A tryptophan on a β-strand, surrounded by other hydrophobic side chains, marked the site on the target, a GIY-YIG nuclease family protein from Hyphomicrobiales. The binder was a nanobody of 120 residues. All structures and changes in binding described here were computed, not measured.

Target: MQLFAPQDRYTKRDAYPLNHYGAGPFCKFKISNRINESGVYVFVIGDAVHYIGECANLSKRFNMGYGNISPKNCYKGGQETNCRVNNLVCEAATAGREIALWFLSTADYKTIELTLRAANRTAWNRI

Starting nanobody: QVQLVESGGGLVQPGGSLRLSCAASGFRVRKRPMSWVRQAPGEGFEWVSSIFAGNLTADGDSAKGRFTTSRDDAKNTLYLQMSNLQPEDTGVYYCATFRVTLGDGYTYSWGQGTQVTVSS

Numbering ran sequentially along each chain, without an antibody scheme, and every change was made in the binder. The tryptophan was target W102, initially contacted by binder R32 and P33 in CDR1 and T97 and R99 in CDR3. Binder F98 and V100 formed backbone hydrogen bonds with target F103 and L101, while framework W47 and CDR2 lay against target L104 and a nearby helix. Each candidate was compared with the parent sequence, the best design up to that point.

If tested, P33W+L56R+F98V should come out about level with the parent sequence. Where the binder's proline had touched target V42 and W102, tryptophan also reached V40, Y41, F103, L104 and L116. However, CDR2 position 56 lost its contact with target A119, and valine at 98 lost target I35. Gains and losses may have cancelled, and the parent sequence was kept.

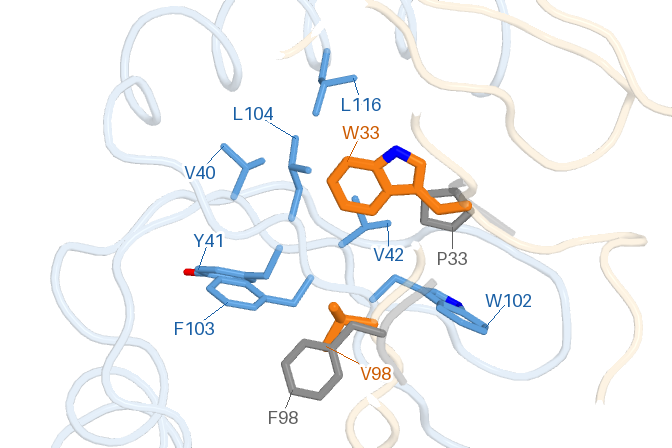
P33W and F98V near target V42, W102, F103 and L104, with old side chains gray, new ones orange and target residues blue. In every panel, a dashed line is a polar contact in that particular model; the description keeps to bonds found in a majority of the models.

In predicted binding, the F98I+G105D+Y108S variant was severely impaired. No reliable complex emerged. The changes, all in CDR3, removed the ring that had rested on target I35 and F103 and the tyrosine that had hydrogen-bonded to target E37, while G105 had held no stable contact. No single change could be blamed, and none was kept.

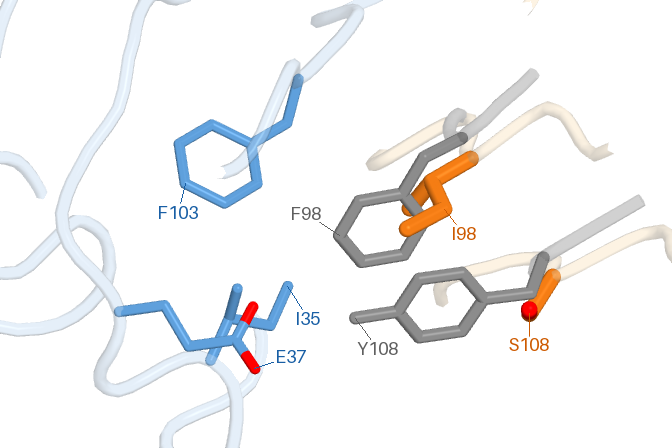
F98I and Y108S with target I35, E37 and F103.

Following F98V alone, the binder was predicted to hold the target less tightly, and the change was dropped. Valine only grazed target F103, losing both the backbone hydrogen bond and the contact with I35. It was probably too short to replace the ring. This suggested that P33W or L56R had compensated for it earlier.

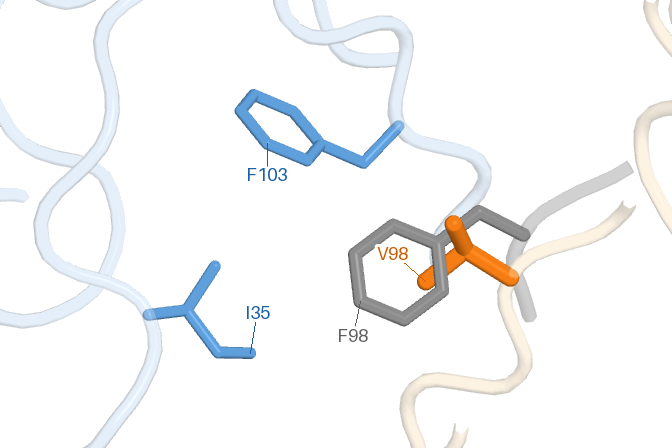
F98V with target I35 and F103.

Variant D104F showed a large loss in computed affinity and was discarded. The CDR3 aspartate had only brushed target S32, and with phenylalanine the binder could not be placed reliably. So light a contact did not explain the loss, though the loop may have needed a small polar residue here.

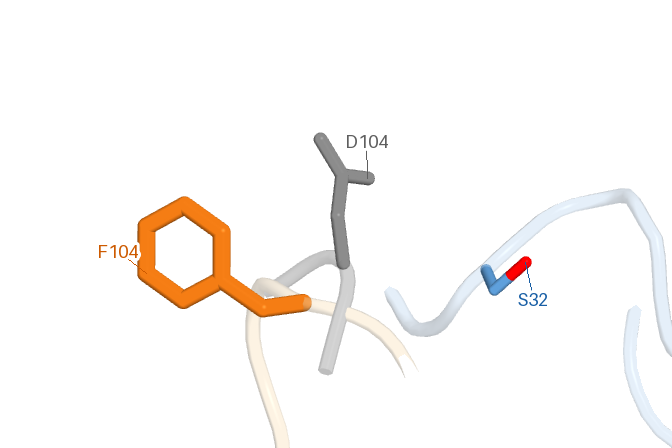
D104F with target S32.

For predicted binding, V100M was strongly detrimental, so valine stayed. It had nestled against target I31, I35 and L101 while pairing its backbone with L101. Methionine yielded no dependable model. Short, β-branched valine favors strand geometry, and a longer, flexible side chain may have suited neither the strand nor the space.

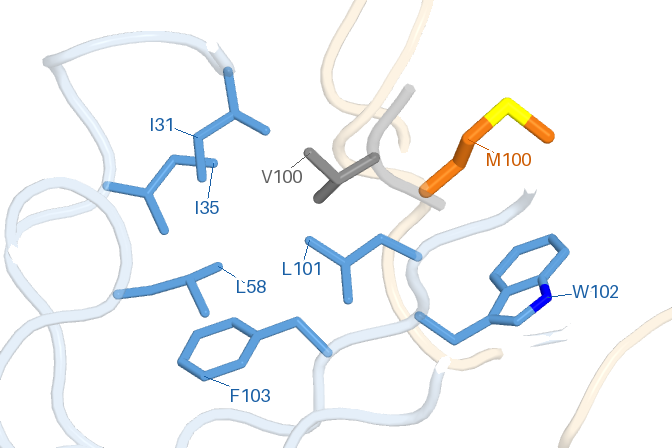
V100M with target I31, I35, L101 and F103.

With K31Y+T101V+Y106E, modelled binding came out far weaker than for the parent sequence. The binder gave up the CDR1 lysine's salt bridge to target D47 and the CDR3 tyrosine's packing on target S32 and I35, while T101 had scarcely met target I31. Either loss could have mattered, but no trustworthy complex was obtained, and the candidate was dropped.

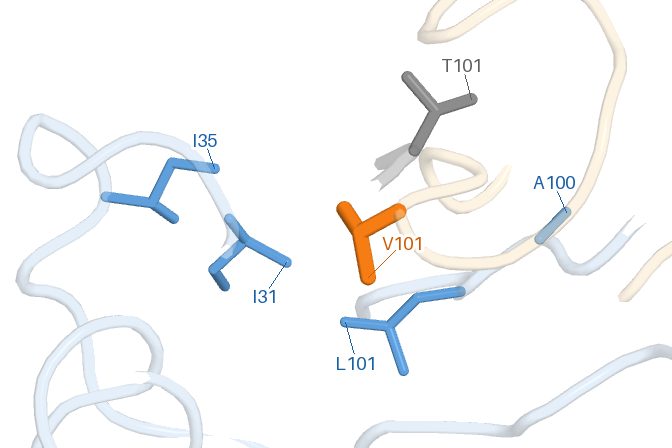
T101V, laid onto the parent sequence's pose, with target I31, I35, A100 and L101.

If tested, R32N should come out ahead, and it became the parent sequence. Arginine had lain against target W102, which asparagine hardly touched. Binder F52 gained contact with W102 and binder A58 with target L116, while P33 lost target V42 and R99 lost W102. The shorter side chain may have let CDR2 settle closer, but the contacts gave no clear explanation.

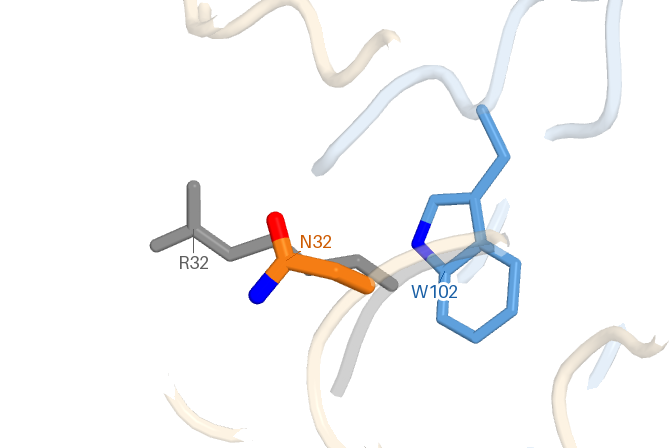
R32N with target W102, the old binder laid onto the new pose.

Predicted binding was impaired in the N32D+P33L+D104N variant. Aspartate at 32 packed against target W102, leucine at 33 added target L104, and position 104 still only skimmed target S32. Elsewhere, binder R99 traded target A100 for W102, and binder F52 lost W102. These mixed shifts identified no cause, and the parent sequence stood.

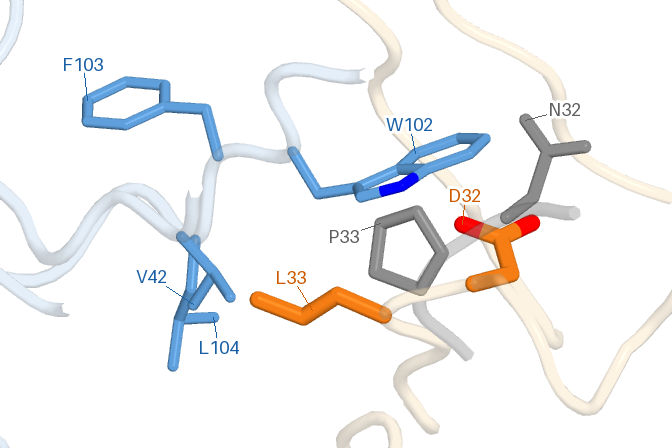
P33L and N32D with target V42, W102 and L104.

Following P33F+N55D+G105D, the binder was expected to grip the target more tightly, and all these changes were carried forward. Proline had contacted only target W102, whereas phenylalanine spanned V42, W102 and L116, a hydrophobic patch well suited to a nonpolar ring. Binder N32 and R99 also closed onto W102, and binder F52 moved from it to target I52. Positions 55 and 105 made no lasting contact before or after, so F33 was the likeliest contributor, though it was not tested alone.

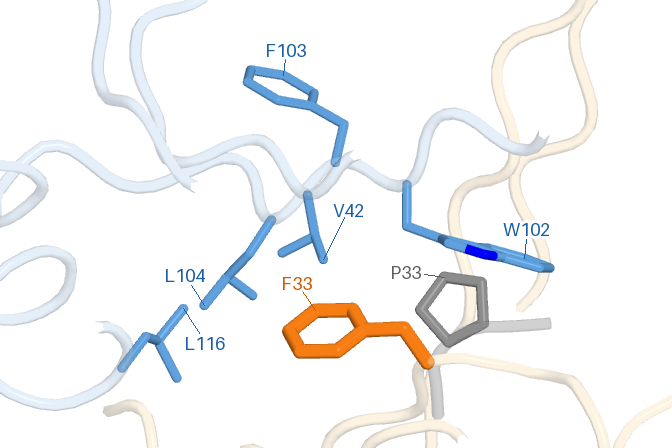
P33F with target V42, W102 and L116.

Variant F33T+F98W+R99N suffered a large loss in predicted affinity and was set aside. Threonine hydrogen-bonded to the backbone of target F103 but left the hydrophobic patch. Tryptophan at 98 reached target E37 and S105 yet lost the backbone bond to F103. Asparagine lost the contacts R99 had in the parent sequence, a salt bridge to target E98 and packing on W102. The new contacts apparently could not make up for these.

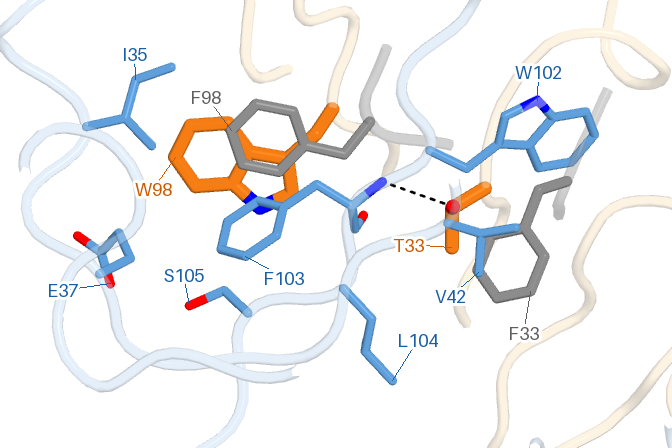
F98W and F33T with target I35, E37, V42, W102 and F103.

For modelled binding, K31R+F33Y+T97S was highly detrimental. Arginine made a salt bridge with target D47, which the lysine now barely reached, and position 97 stayed at the fringe of target W102. Tyrosine at 33 exchanged target L116 for V44 and V49, while binder F52 lost target V42, V49 and I52. The added hydroxyl may have redirected the ring and displaced F52, although T97S could also have contributed. Nothing was retained.

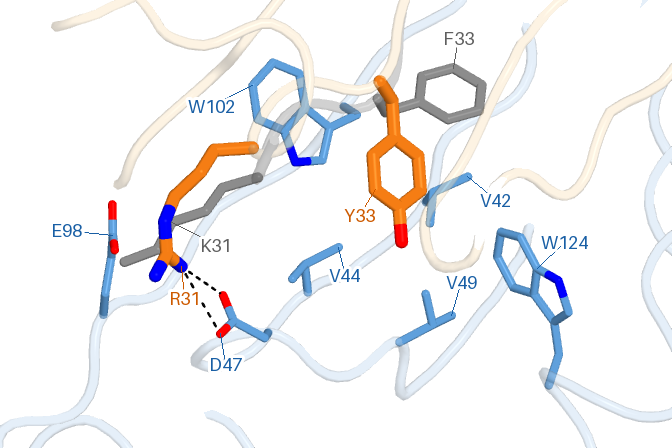
F33Y and K31R with target V42, V44, D47, V49 and W102.

With F33L+F98D+R99L, computed binding came out much weaker, and the parent sequence remained. The binder shifted on the target. Leucine at 33 held target W102 and L104 but lost V42 and L116, and leucine at 99 kept neither the salt bridge to target E98 nor the packing on W102. Aspartate at 98 hardly touched target F103, and its charge probably suited neither that hydrophobic surface nor the nearby target E37.

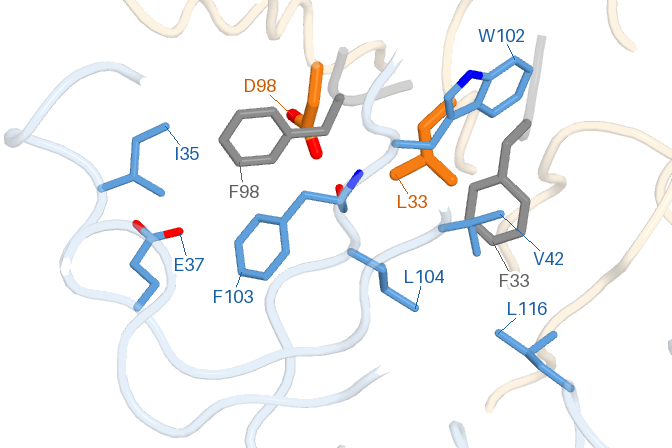
F33L and F98D with target I35, E37, V42, W102, F103 and L116.

If tested, F33N+S50P+D104N should fall far behind the parent sequence, and it was not pursued. No credible complex was found. The changes replaced the ring on target V42, W102 and L116 with a polar group and removed the charge that D104 now paired with target K30. S50 in CDR2 had only grazed target L104 and L116, but proline could have distorted its strand.

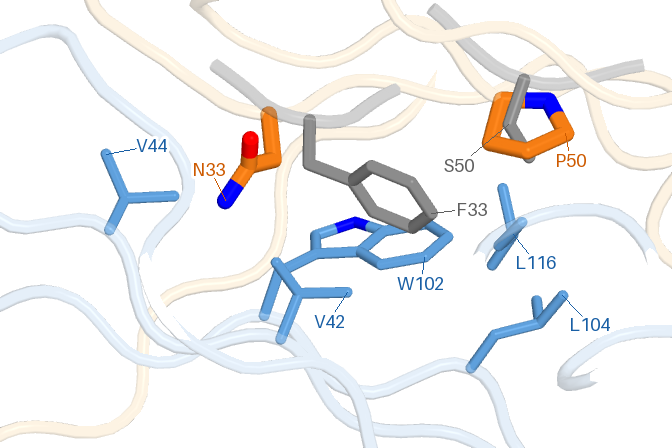
F33N and S50P with target V42, W102, L104 and L116.

Predicted binding was improved in the K31R+F98Y+L102F variant, which became the parent sequence. In CDR3, leucine at 102 had touched only target F29, whereas phenylalanine also reached M1, I31, F43, V89 and I99, apparently filling a hydrophobic pocket. Tyrosine at 98 preserved the old ring's packing and backbone bond, adding contact with target S105 and a hydrogen bond to E37. Arginine turned a marginal contact with target D47 into a salt bridge. Each was a plausible gain, but their shares could not be separated.

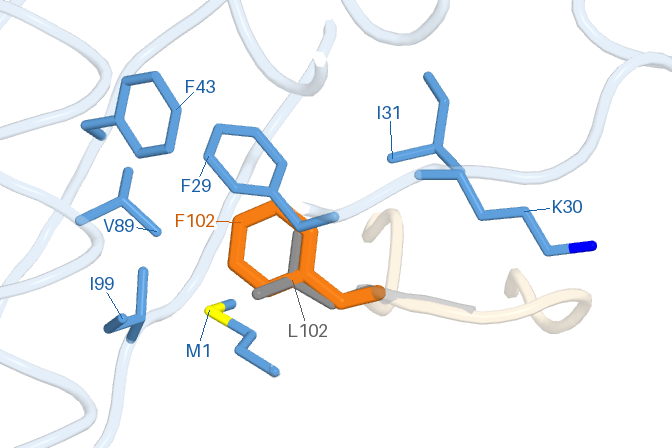
L102F with target M1, F29, I31, F43, V89 and I99.

Following S35A+Y98T+Y106F, the binder was predicted to bind far less tightly, and the candidate was dropped. Its placement was too uncertain to read. Binder S35 had only brushed target L104, and phenylalanine at 106 retained the ring that had lain on target S32 and I35. Threonine at 98 was the main suspect, since it removed both the ring and the hydroxyl that had reached target E37, and similarly shaped valine had been unfavorable there.

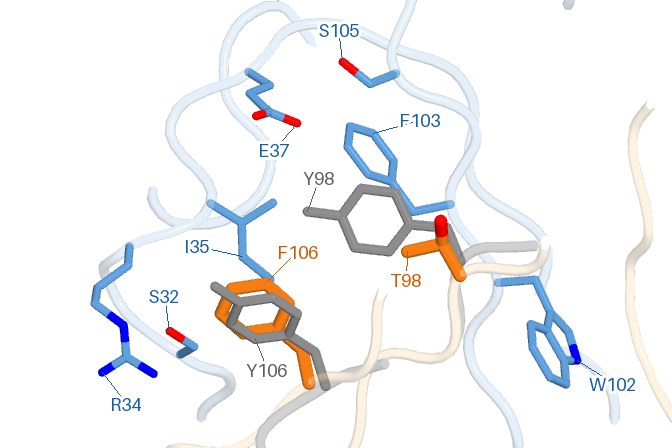
Y98T and Y106F with target S32, I35, E37 and F103.

Variant F33L+V100I+F102L showed a steep drop in computed affinity and was not kept. Isoleucine at 100 maintained valine's contacts and added target F103. However, leucine at 102 retreated to target F29 alone, and leucine at 33 lost target L104 and L116. Binder W47 and F52 also lost contacts. Shrinking the rings seemed the likelier cause, since leucine was hydrophobic but covered less of either site.

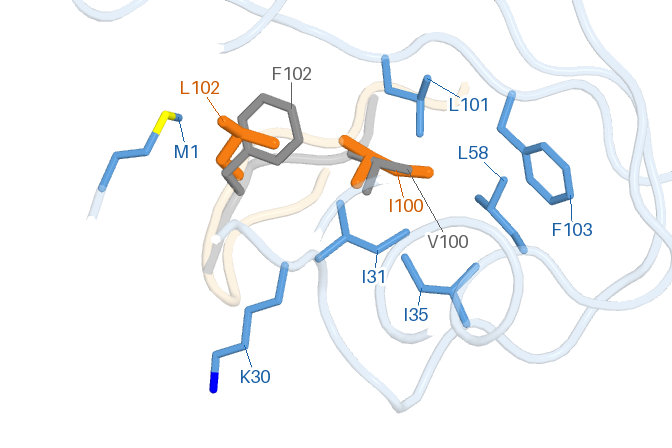
F102L and V100I with target M1, I31, I35, L101 and F103.

For predicted binding, R28T+V29F+N32L was roughly neutral, and the parent sequence stayed. CDR1 positions 28 and 29 had no persistent target contact in either version, and leucine at 32 lay on target W102 as asparagine had. Binder A58 gained target T115, while binder F52 lost target V42 and I52. This stretch of CDR1 appeared fairly tolerant.

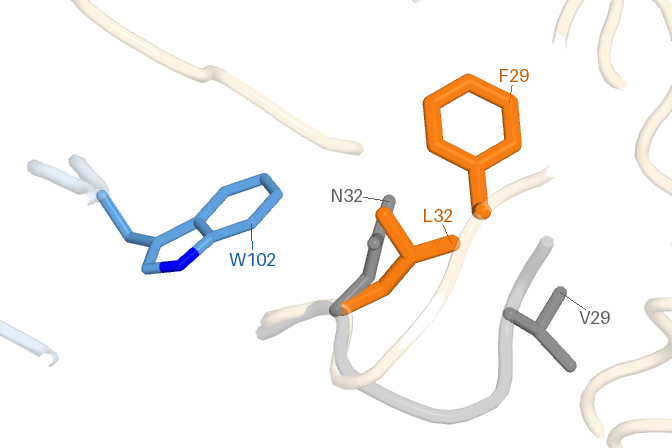
N32L and V29F with target W102.

The best design overall carried K31R+R32N+P33F+N55D+F98Y+L102F+G105D. It was predicted to bind far better than the starting nanobody, with a confidently modelled interface.

Final nanobody: QVQLVESGGGLVQPGGSLRLSCAASGFRVRRNFMSWVRQAPGEGFEWVSSIFAGDLTADGDSAKGRFTTSRDDAKNTLYLQMSNLQPEDTGVYYCATYRVTFGDDYTYSWGQGTQVTVSS

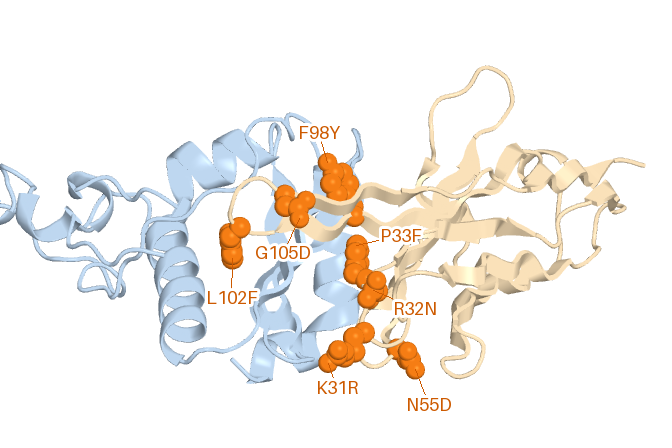
The whole final complex, with the target pale blue, the binder pale orange and side chains that differ from the start as orange spheres.

The predictions favored a binder that paired CDR3 with the target's strand at L101 and F103 and set aromatic rings around that pairing. At binder position 98, they favored tyrosine or phenylalanine over target I35 and F103, with tyrosine also bonding to E37. Position 100 suited β-branched valine, and position 102 suited phenylalanine in the pocket lined by target F29, F43, V89 and I99. At position 33, they favored phenylalanine across target V42, W102, L104 and L116. Binder W47 and F52, never varied, extended this hydrophobic surface, and Y106 covered target S32 and I35.

Around that core, the preferred design had arginines at 31 and 99 facing target D47 and E98, asparagine at 32, and aspartate at 104 bonding to target S32 and R34. The clearest things to avoid, each tested alone, were valine at 98, methionine at 100, phenylalanine at 104 and the original arginine at 32. Evidence from combined changes also weighed against smaller or more polar residues at 33, tryptophan or non-aromatic residues at 98, loss of the arginine at 99 and a return to leucine at 102.